Mutating a nanobody against a Caenorhabditis briggsae protein

The target is a T20D4.11-like domain-containing protein from Caenorhabditis briggsae, possibly a single domain of it: MRKINTTCTDFLKCATKFKCGRTRKDVEEINKAVTLCDFHAFHLSPGWLDCVEKLDTTCVREWDPFPDLEGTEEENTVKQKEACRNFFGKDNCMEKEMLDMCSLDLWEDIRKHYLATNKVIKACDFD

The starting nanobody, numbered sequentially like the target, is: QVQLQESGGGLVQAGGSLRLSCAASGRTSSLKLMGWFRQAPGKEREFVAAVRLYDGRTYNADSVKGRFTISRDNAKNTVSLQMNSLKPEDTAVYYCAASAVTSLELELYDYWGQGTQVTVSS

Modelled complex:
């Protein structure tokens, strides 16, 4: 599966039409694709790109909420637990730095997109 | 925005070598991972190799370990894939990809190149 900005944009325009009359499983798959498309569109946005250029800090560079899982099962379990505990950076540093260097609105956008993505890929169980 | 441009594809005999390059341009400061996927006709796109940009750690799919080496030129925002001991099974379109996270999962890559054809003849 490829993700390109044009393809994702065309999908989002049609997604509401495709949900009508569909099964719960089909709607869930469409909602996952919409969430992932929104996540990728956020990373392309000027607001995010302008903000991240200001955040040349250890917190931002080491922020890794969706890490690689290329170790043993035991190593991956530890890595996943650590990523979930520090989902917005060690000591919640992403919130602190984005509020300081960027804006409340942008912090709320990143929080929304990352939590929504987490829910559809089922990486962290925050409930 | 971020643009990814591949180069270096082509036709090569089995046992030969090719080097692919991917240049990232534009607003690249958010990127944490760059790598390569490939897609053979009629098959799903599959992971090949990636490099984590902040420390240079590399990842290889089992099918290419020992034969392919990914590297990064930090000064030029360029990632290269050295492909040795090529086999007909390596024939595919190779796509450069980049992500704001370090997960290797296909669905989490934000940016994609247009692809470059690699054909390995027997």
């Amino acid at each position: 599966m490829r993700k390109i900005n044009t393809t994702c944009t065309d999908f989002l325009k049609c997604a509401t039409k495709f949900k009508c009359g569909r099964t719960r499983k089909d709607v869930e798959e469409i909602n996952k694709a919409v969430t992932l498309c929104d996540f990728h569109a956020f990373h392309l946005s000027p607001g995010w790109l302008d903000c991240v250029e200001k955040l040349d800090t250890t917190c931002v560079r080491e922020w890794d909420p969706f890490p690689d899982l290329e170790g043993t099962e035991e190593e991956n379990t530890v890595k996943q637990k650590e990523a979930c505990r520090n989902f917005f950076g060690k000591d919640n540093c992403m919130e602190k730095e984005m509020l300081d260097m960027c804006s409340l609105d942008l912090w709320e956008d990143i929080r929304k997109h990352y939590l929504a993505t987490n829910k559809v890929i089922k990486a962290c169980d925050f409930d | 925005q971020v643009q990814l441009q591949e180069s270096g594809g082509g036709l090569v005999q089995a046992g030969g070598s090719l080097r692919l390059s991917c240049a990232a341009s534009g607003r690249t400061s958010s990127l944490k991972l760059m790598g390569w996927f490939r897609q053979a006709p009629g098959k799903e796109r599959e992971f090949v190799a990636a490099v984590r940009l902040y420390d240079g750690r590399t990842y290889n799919a089992d099918s290419v370990k020992g034969r392919f080496t990914i590297s990064r030129d930090n000064a030029k925002n360029t990632v290269s894939l050295q492909m040795n001991s090529l086999k007909p099974e390596d024939t595919a379109v190779y796509y450069c990809a980049a992500s704001a996270v370090t997960s290797l999962e296909l669905e989490l890559y934000d940016y994609w190149g247009q692809g470059t054809q690699v054909t390995v003849s027997s």

All structures and binding effects here are model predictions, and experiments might show otherwise.

The first candidate carries S30G in CDR1 and V101S in CDR3. S30 rests against the target's W48 and V52, and V101 against its F66 and Y114. Computed binding goes down sharply, and no reliable complex emerges. Both mutations trim side chains facing hydrophobic surface, a likely cause. The starting nanobody remains the template, the design on which new mutations are made.

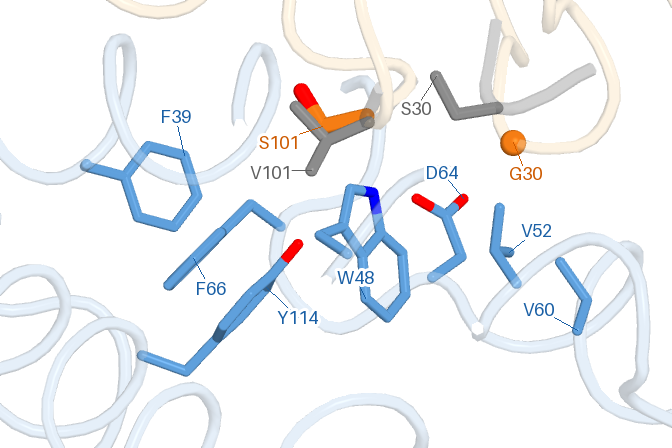
S30G and V101S near target W48, V52, F66 and Y114, with old side chains gray, new ones orange and target residues blue. These views use one predicted model apiece and draw its polar contacts as dashes; the text follows the consensus of the predictions, so the two can differ.

The next candidate pairs V101L with D110V, also in CDR3. V101 contacts target F66 and Y114, while D110 hydrogen-bonds to target H40 and H43. The pair is expected to enhance affinity and becomes the template. L101 meets target F39, P65 and F66, and V110 lies against F39 and both histidines. Nonpolar contact may be worth more here than hydrogen bonds from a carboxylate that is costly to dehydrate, though neither mutation is tested alone.

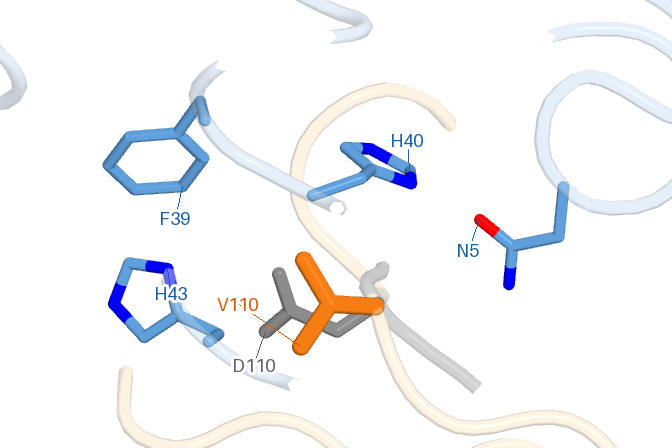
D110V beside target F39, H40 and H43.

S29A in CDR1 comes with S103R in CDR3. S29 only grazes target V52 and E53; S103 leans on target F66 and shares a backbone hydrogen bond with it. Computed binding goes up, and both mutations are kept. A29 settles against V52 and E53. R103 retains the backbone bond, extends along target P67 and L69, and hydrogen-bonds to Q80 and the P67 backbone. Arginine's long stem and polar tip plausibly suit this mixed surface.

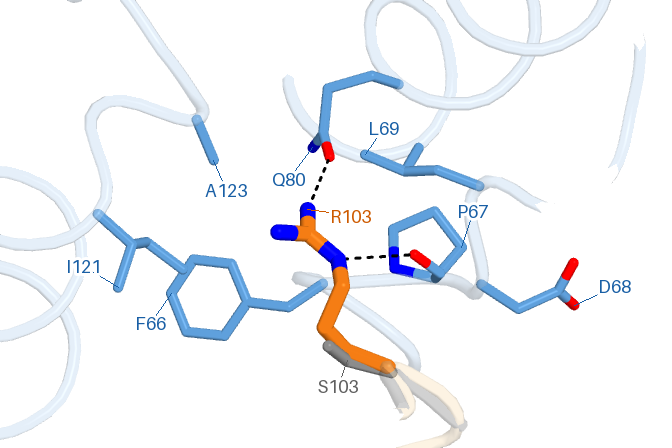
S103R with target F66, P67, L69 and Q80.

R27H changes a CDR1 residue that lies along target L49, D50 and E53, forming a salt bridge with D50. It is paired with E105R, at a CDR3 position without lasting target contact. The pair is predicted to be harmless but no help, so the template stands. H27 keeps L49 and hydrogen-bonds to D50, while R105 reaches target I121. Small gains and losses may cancel.

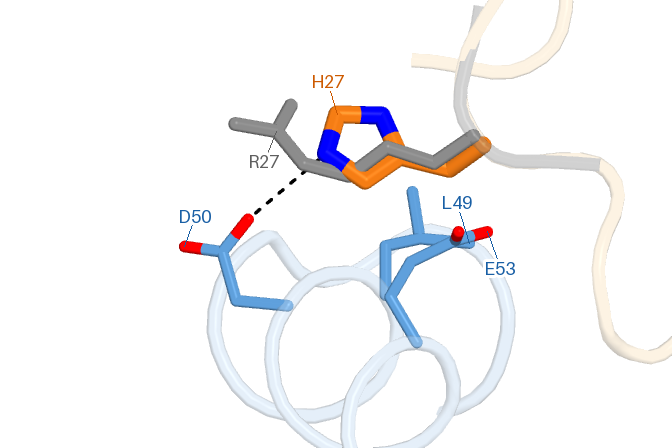
R27H near target L49, D50 and E53.

A29L and K32E both alter CDR1. A29 touches target V52 and E53, and K32 hydrogen-bonds to the backbone of target V60 and W63. The mutations are expected to reduce affinity greatly and are dropped. The nanobody shifts, and neither new residue holds a contact. Glutamate cannot donate hydrogen bonds to backbone carbonyls as lysine does, and leucine may be too bulky.

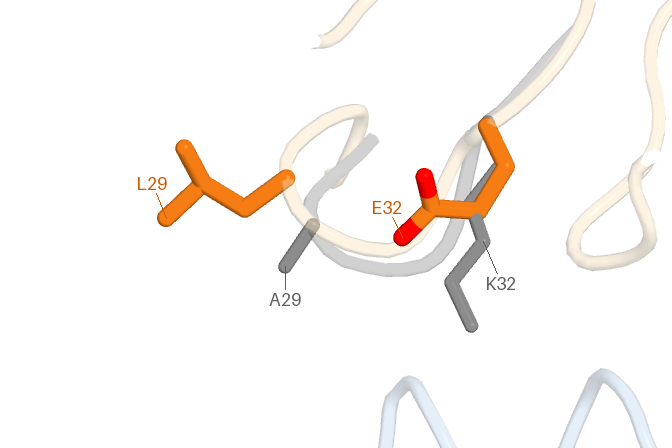
K32E and A29L, with the old binder overlaid on the new pose and no target residue close enough to draw.

S30F is combined with the reversion L101V. In the template, S30 touches only target V52, and L101 meets target F39, P65 and F66. This combination is predicted to be helpful and becomes the template. F30 spreads across target W48, L49 and V52, while V101 keeps P65 and F66. The ring probably covers hydrophobic surface that serine leaves open, and leucine at 101 appears dispensable.

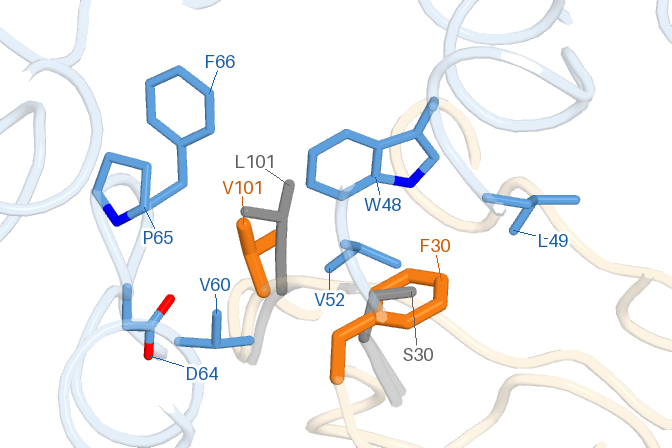
L101V and S30F among target W48, L49, V52, P65 and F66.

K32Y and R103V replace the lysine bonded to the backbone of target V60 and W63 and the arginine spanning target F66, P67, L69 and Q80. Computed binding goes down steeply, and the template is retained. The nanobody cannot be placed with confidence, perhaps because two long, charged hydrogen-bond donors disappear together.

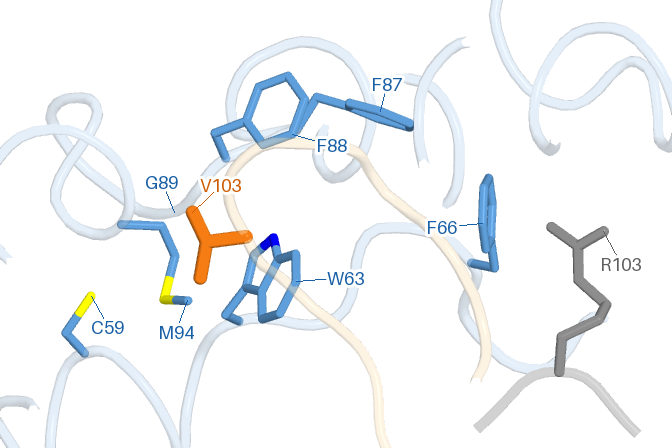
R103V, with the variant overlaid on the earlier pose and target W63, F66 and F87 among the residues drawn.

Another candidate joins V101P to the reversion R103S. V101 sits against target P65 and F66, and R103 reaches from F66 to Q80. The changes are predicted to be harmful and are not kept. Both new residues contact only F66, although S103 preserves the backbone bond. The reduced coverage suggests that this target loop rewards side-chain contact beyond backbone pairing.

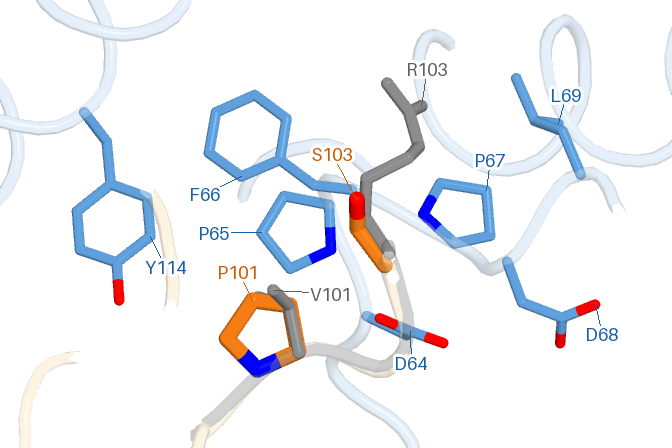
R103S and V101P along target P65, F66, P67 and L69.

Y59W in CDR2 accompanies L108D in CDR3. Y59 hydrogen-bonds to target D68 and lies against D68 and E70; L108 nestles against target F39 and F66. A large fall in computed binding leaves the template in place. In a shifted pose, W59 touches D68 without the hydrogen bond, and D108 bonds to target H40. Losing the hydroxyl and bringing charge to an aromatic patch could both contribute.

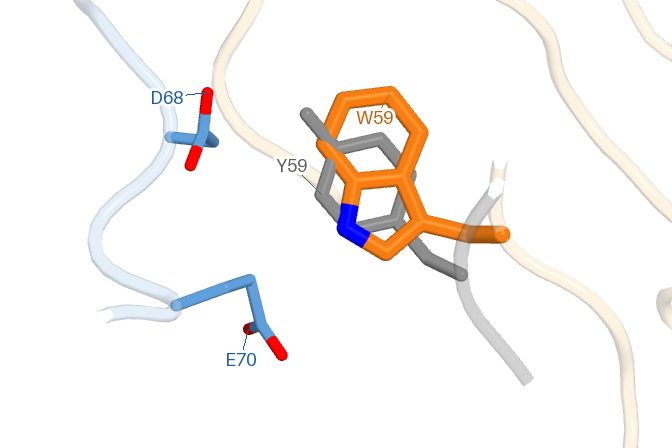
Y59W beside target D68 and E70.

Y59R and R103P remove the tyrosine at target D68 and E70 and the arginine paired with the backbone of target F66. The candidate is expected to reduce affinity severely and is set aside. The nanobody adopts a different pose in which neither new residue keeps a contact. Proline lacks an amide hydrogen and restricts the chain, which may disrupt the pairing, and R59 finds no salt bridge despite the target's acidic loop.

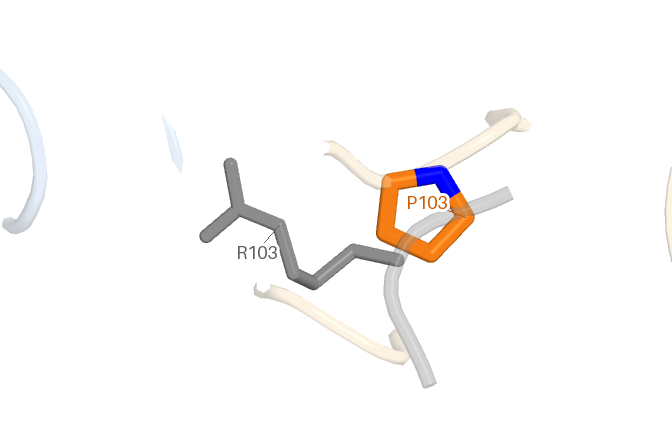
R103P, with the old binder overlaid on the new pose and no target residue within drawing range.

F30T replaces the ring covering target W48, L49 and V52, while L104M changes a CDR3 residue touching target E70. Computed binding goes down, so neither is adopted. M104 still touches E70, but T30 meets only V52 and V60. Uncovering W48 and L49 is the likelier cost.

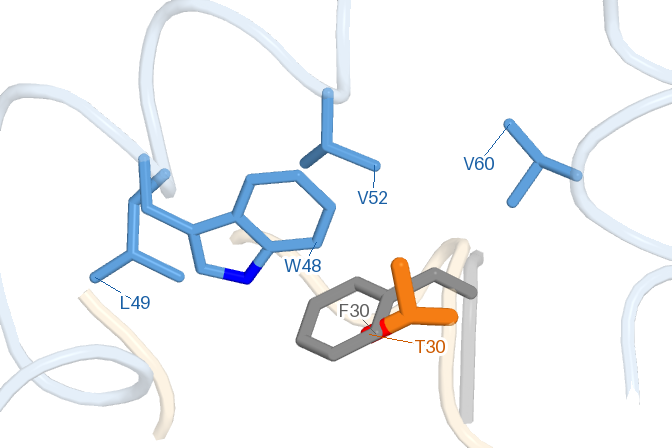
F30T near target W48, L49, V52 and V60.

L104M appears again, now with L108K. L104 contacts target E70, and L108 contacts target F39 and F66. The pair is predicted to be very harmful and is discarded. The pose shifts, M104 merely brushes E70, and K108 lies against target H40. As with aspartate, a charged side chain seems a poor partner for the two phenylalanines.

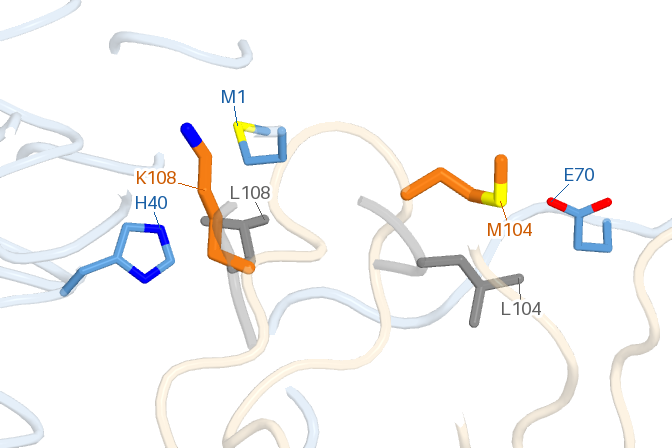
L108K and L104M near target H40 and E70, with the old binder overlaid on the new pose.

Y59S and L108E exchange the tyrosine at target D68 and E70 and the leucine at target F39 and F66. Again computed binding goes down sharply, and the template holds. The nanobody shifts, leaving S59 without a steady partner and E108 only grazing target H40. Serine is probably too short to reach D68. Either charge at 108 now accompanies a displaced pose, though always alongside another mutation.

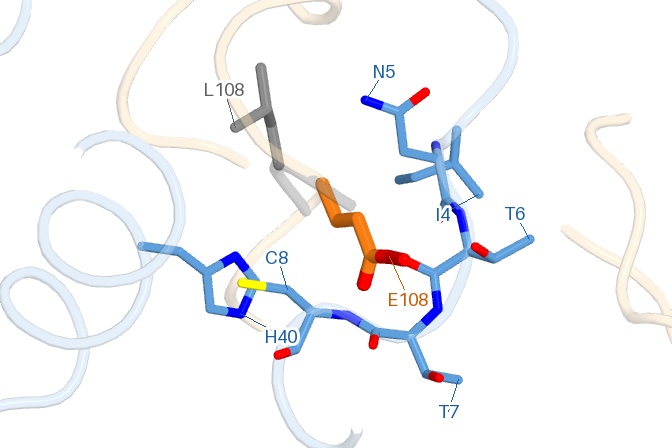
L108E near target H40, with the old binder overlaid on the new pose.

Y59H is paired with T102I in CDR3. Y59 hydrogen-bonds to target D68, while T102 hydrogen-bonds to target D64 and the D68 backbone. These mutations are expected to reduce affinity greatly and are not carried forward. H59 bonds to target E70 instead, and I102 touches D64, P67 and D68 without hydrogen bonding. Added nonpolar contact apparently cannot replace the hydroxyl groups serving this acidic loop.

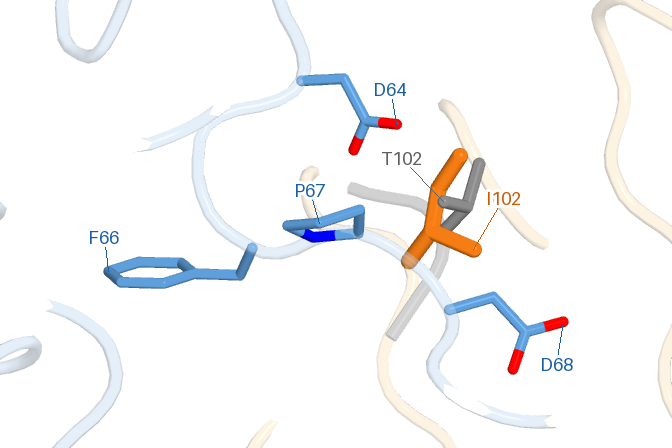
T102I with target D64, P67 and D68.

F30L and Y59I put aliphatic chains in place of the rings at target W48, L49 and V52 and at target D68 and E70. The exchange is predicted to be harmful, and the template stays. L30 keeps W48 and V52 but trades L49 for V60, while I59 scarcely reaches E70. The nanobody's R27 also loses its salt bridge to target D50. Hydrophobicity alone seems insufficient without the rings' reach or the tyrosine hydroxyl.

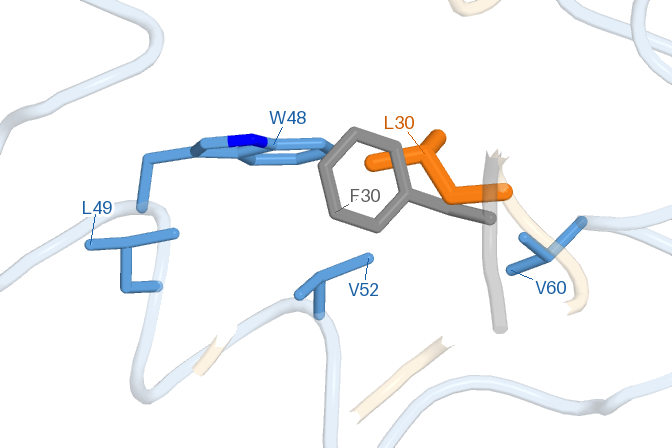
F30L among target W48, L49, V52 and V60.

F30N and R103L alter the residues covering target W48, L49 and V52 and target F66, P67, L69 and Q80. Computed binding goes down markedly, and the candidate is dropped. No dependable complex is modelled. Asparagine is presumably too polar for its patch, while leucine cannot make arginine's side-chain hydrogen bonds.

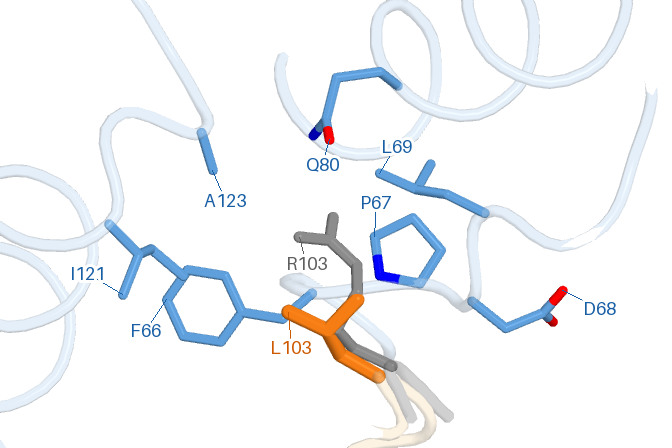
R103L with target F66, P67, L69 and Q80.

The best design overall carries S29A, S30F, S103R and D110V. It has a confidently modelled interface and is predicted to bind far better than the starting nanobody: QVQLQESGGGLVQAGGSLRLSCAASGRTAFLKLMGWFRQAPGKEREFVAAVRLYDGRTYNADSVKGRFTISRDNAKNTVSLQMNSLKPEDTAVYYCAASAVTRLELELYVYWGQGTQVTVSS

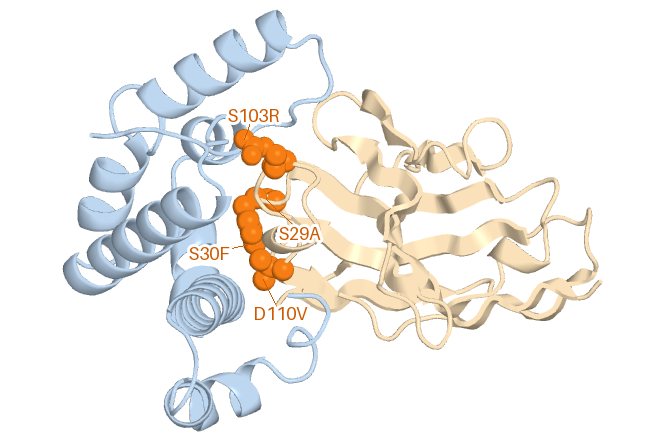
The final complex, with the target pale blue, the binder pale orange and side chains that differ from the start as orange spheres.

The predictions favor nonpolar side chains over the target's hydrophobic patches: phenylalanine at binder position 30 for W48, L49 and V52, valine or leucine at 101 for P65 and F66, leucine at 108 for F39 and F66, and valine at 110 for F39 and the nearby histidines. Elsewhere they favor well-placed hydrogen-bond donors: the binder's K32 for the target backbone at V60 and W63, Y59 and T102 for the acidic loop at D64 and D68, and R103 for P67 and Q80. They disfavor small or polar residues at 30, charge at 108, proline at 101 or 103, and the loss of those donors. Because every candidate carries paired mutations, each single preference remains an inference.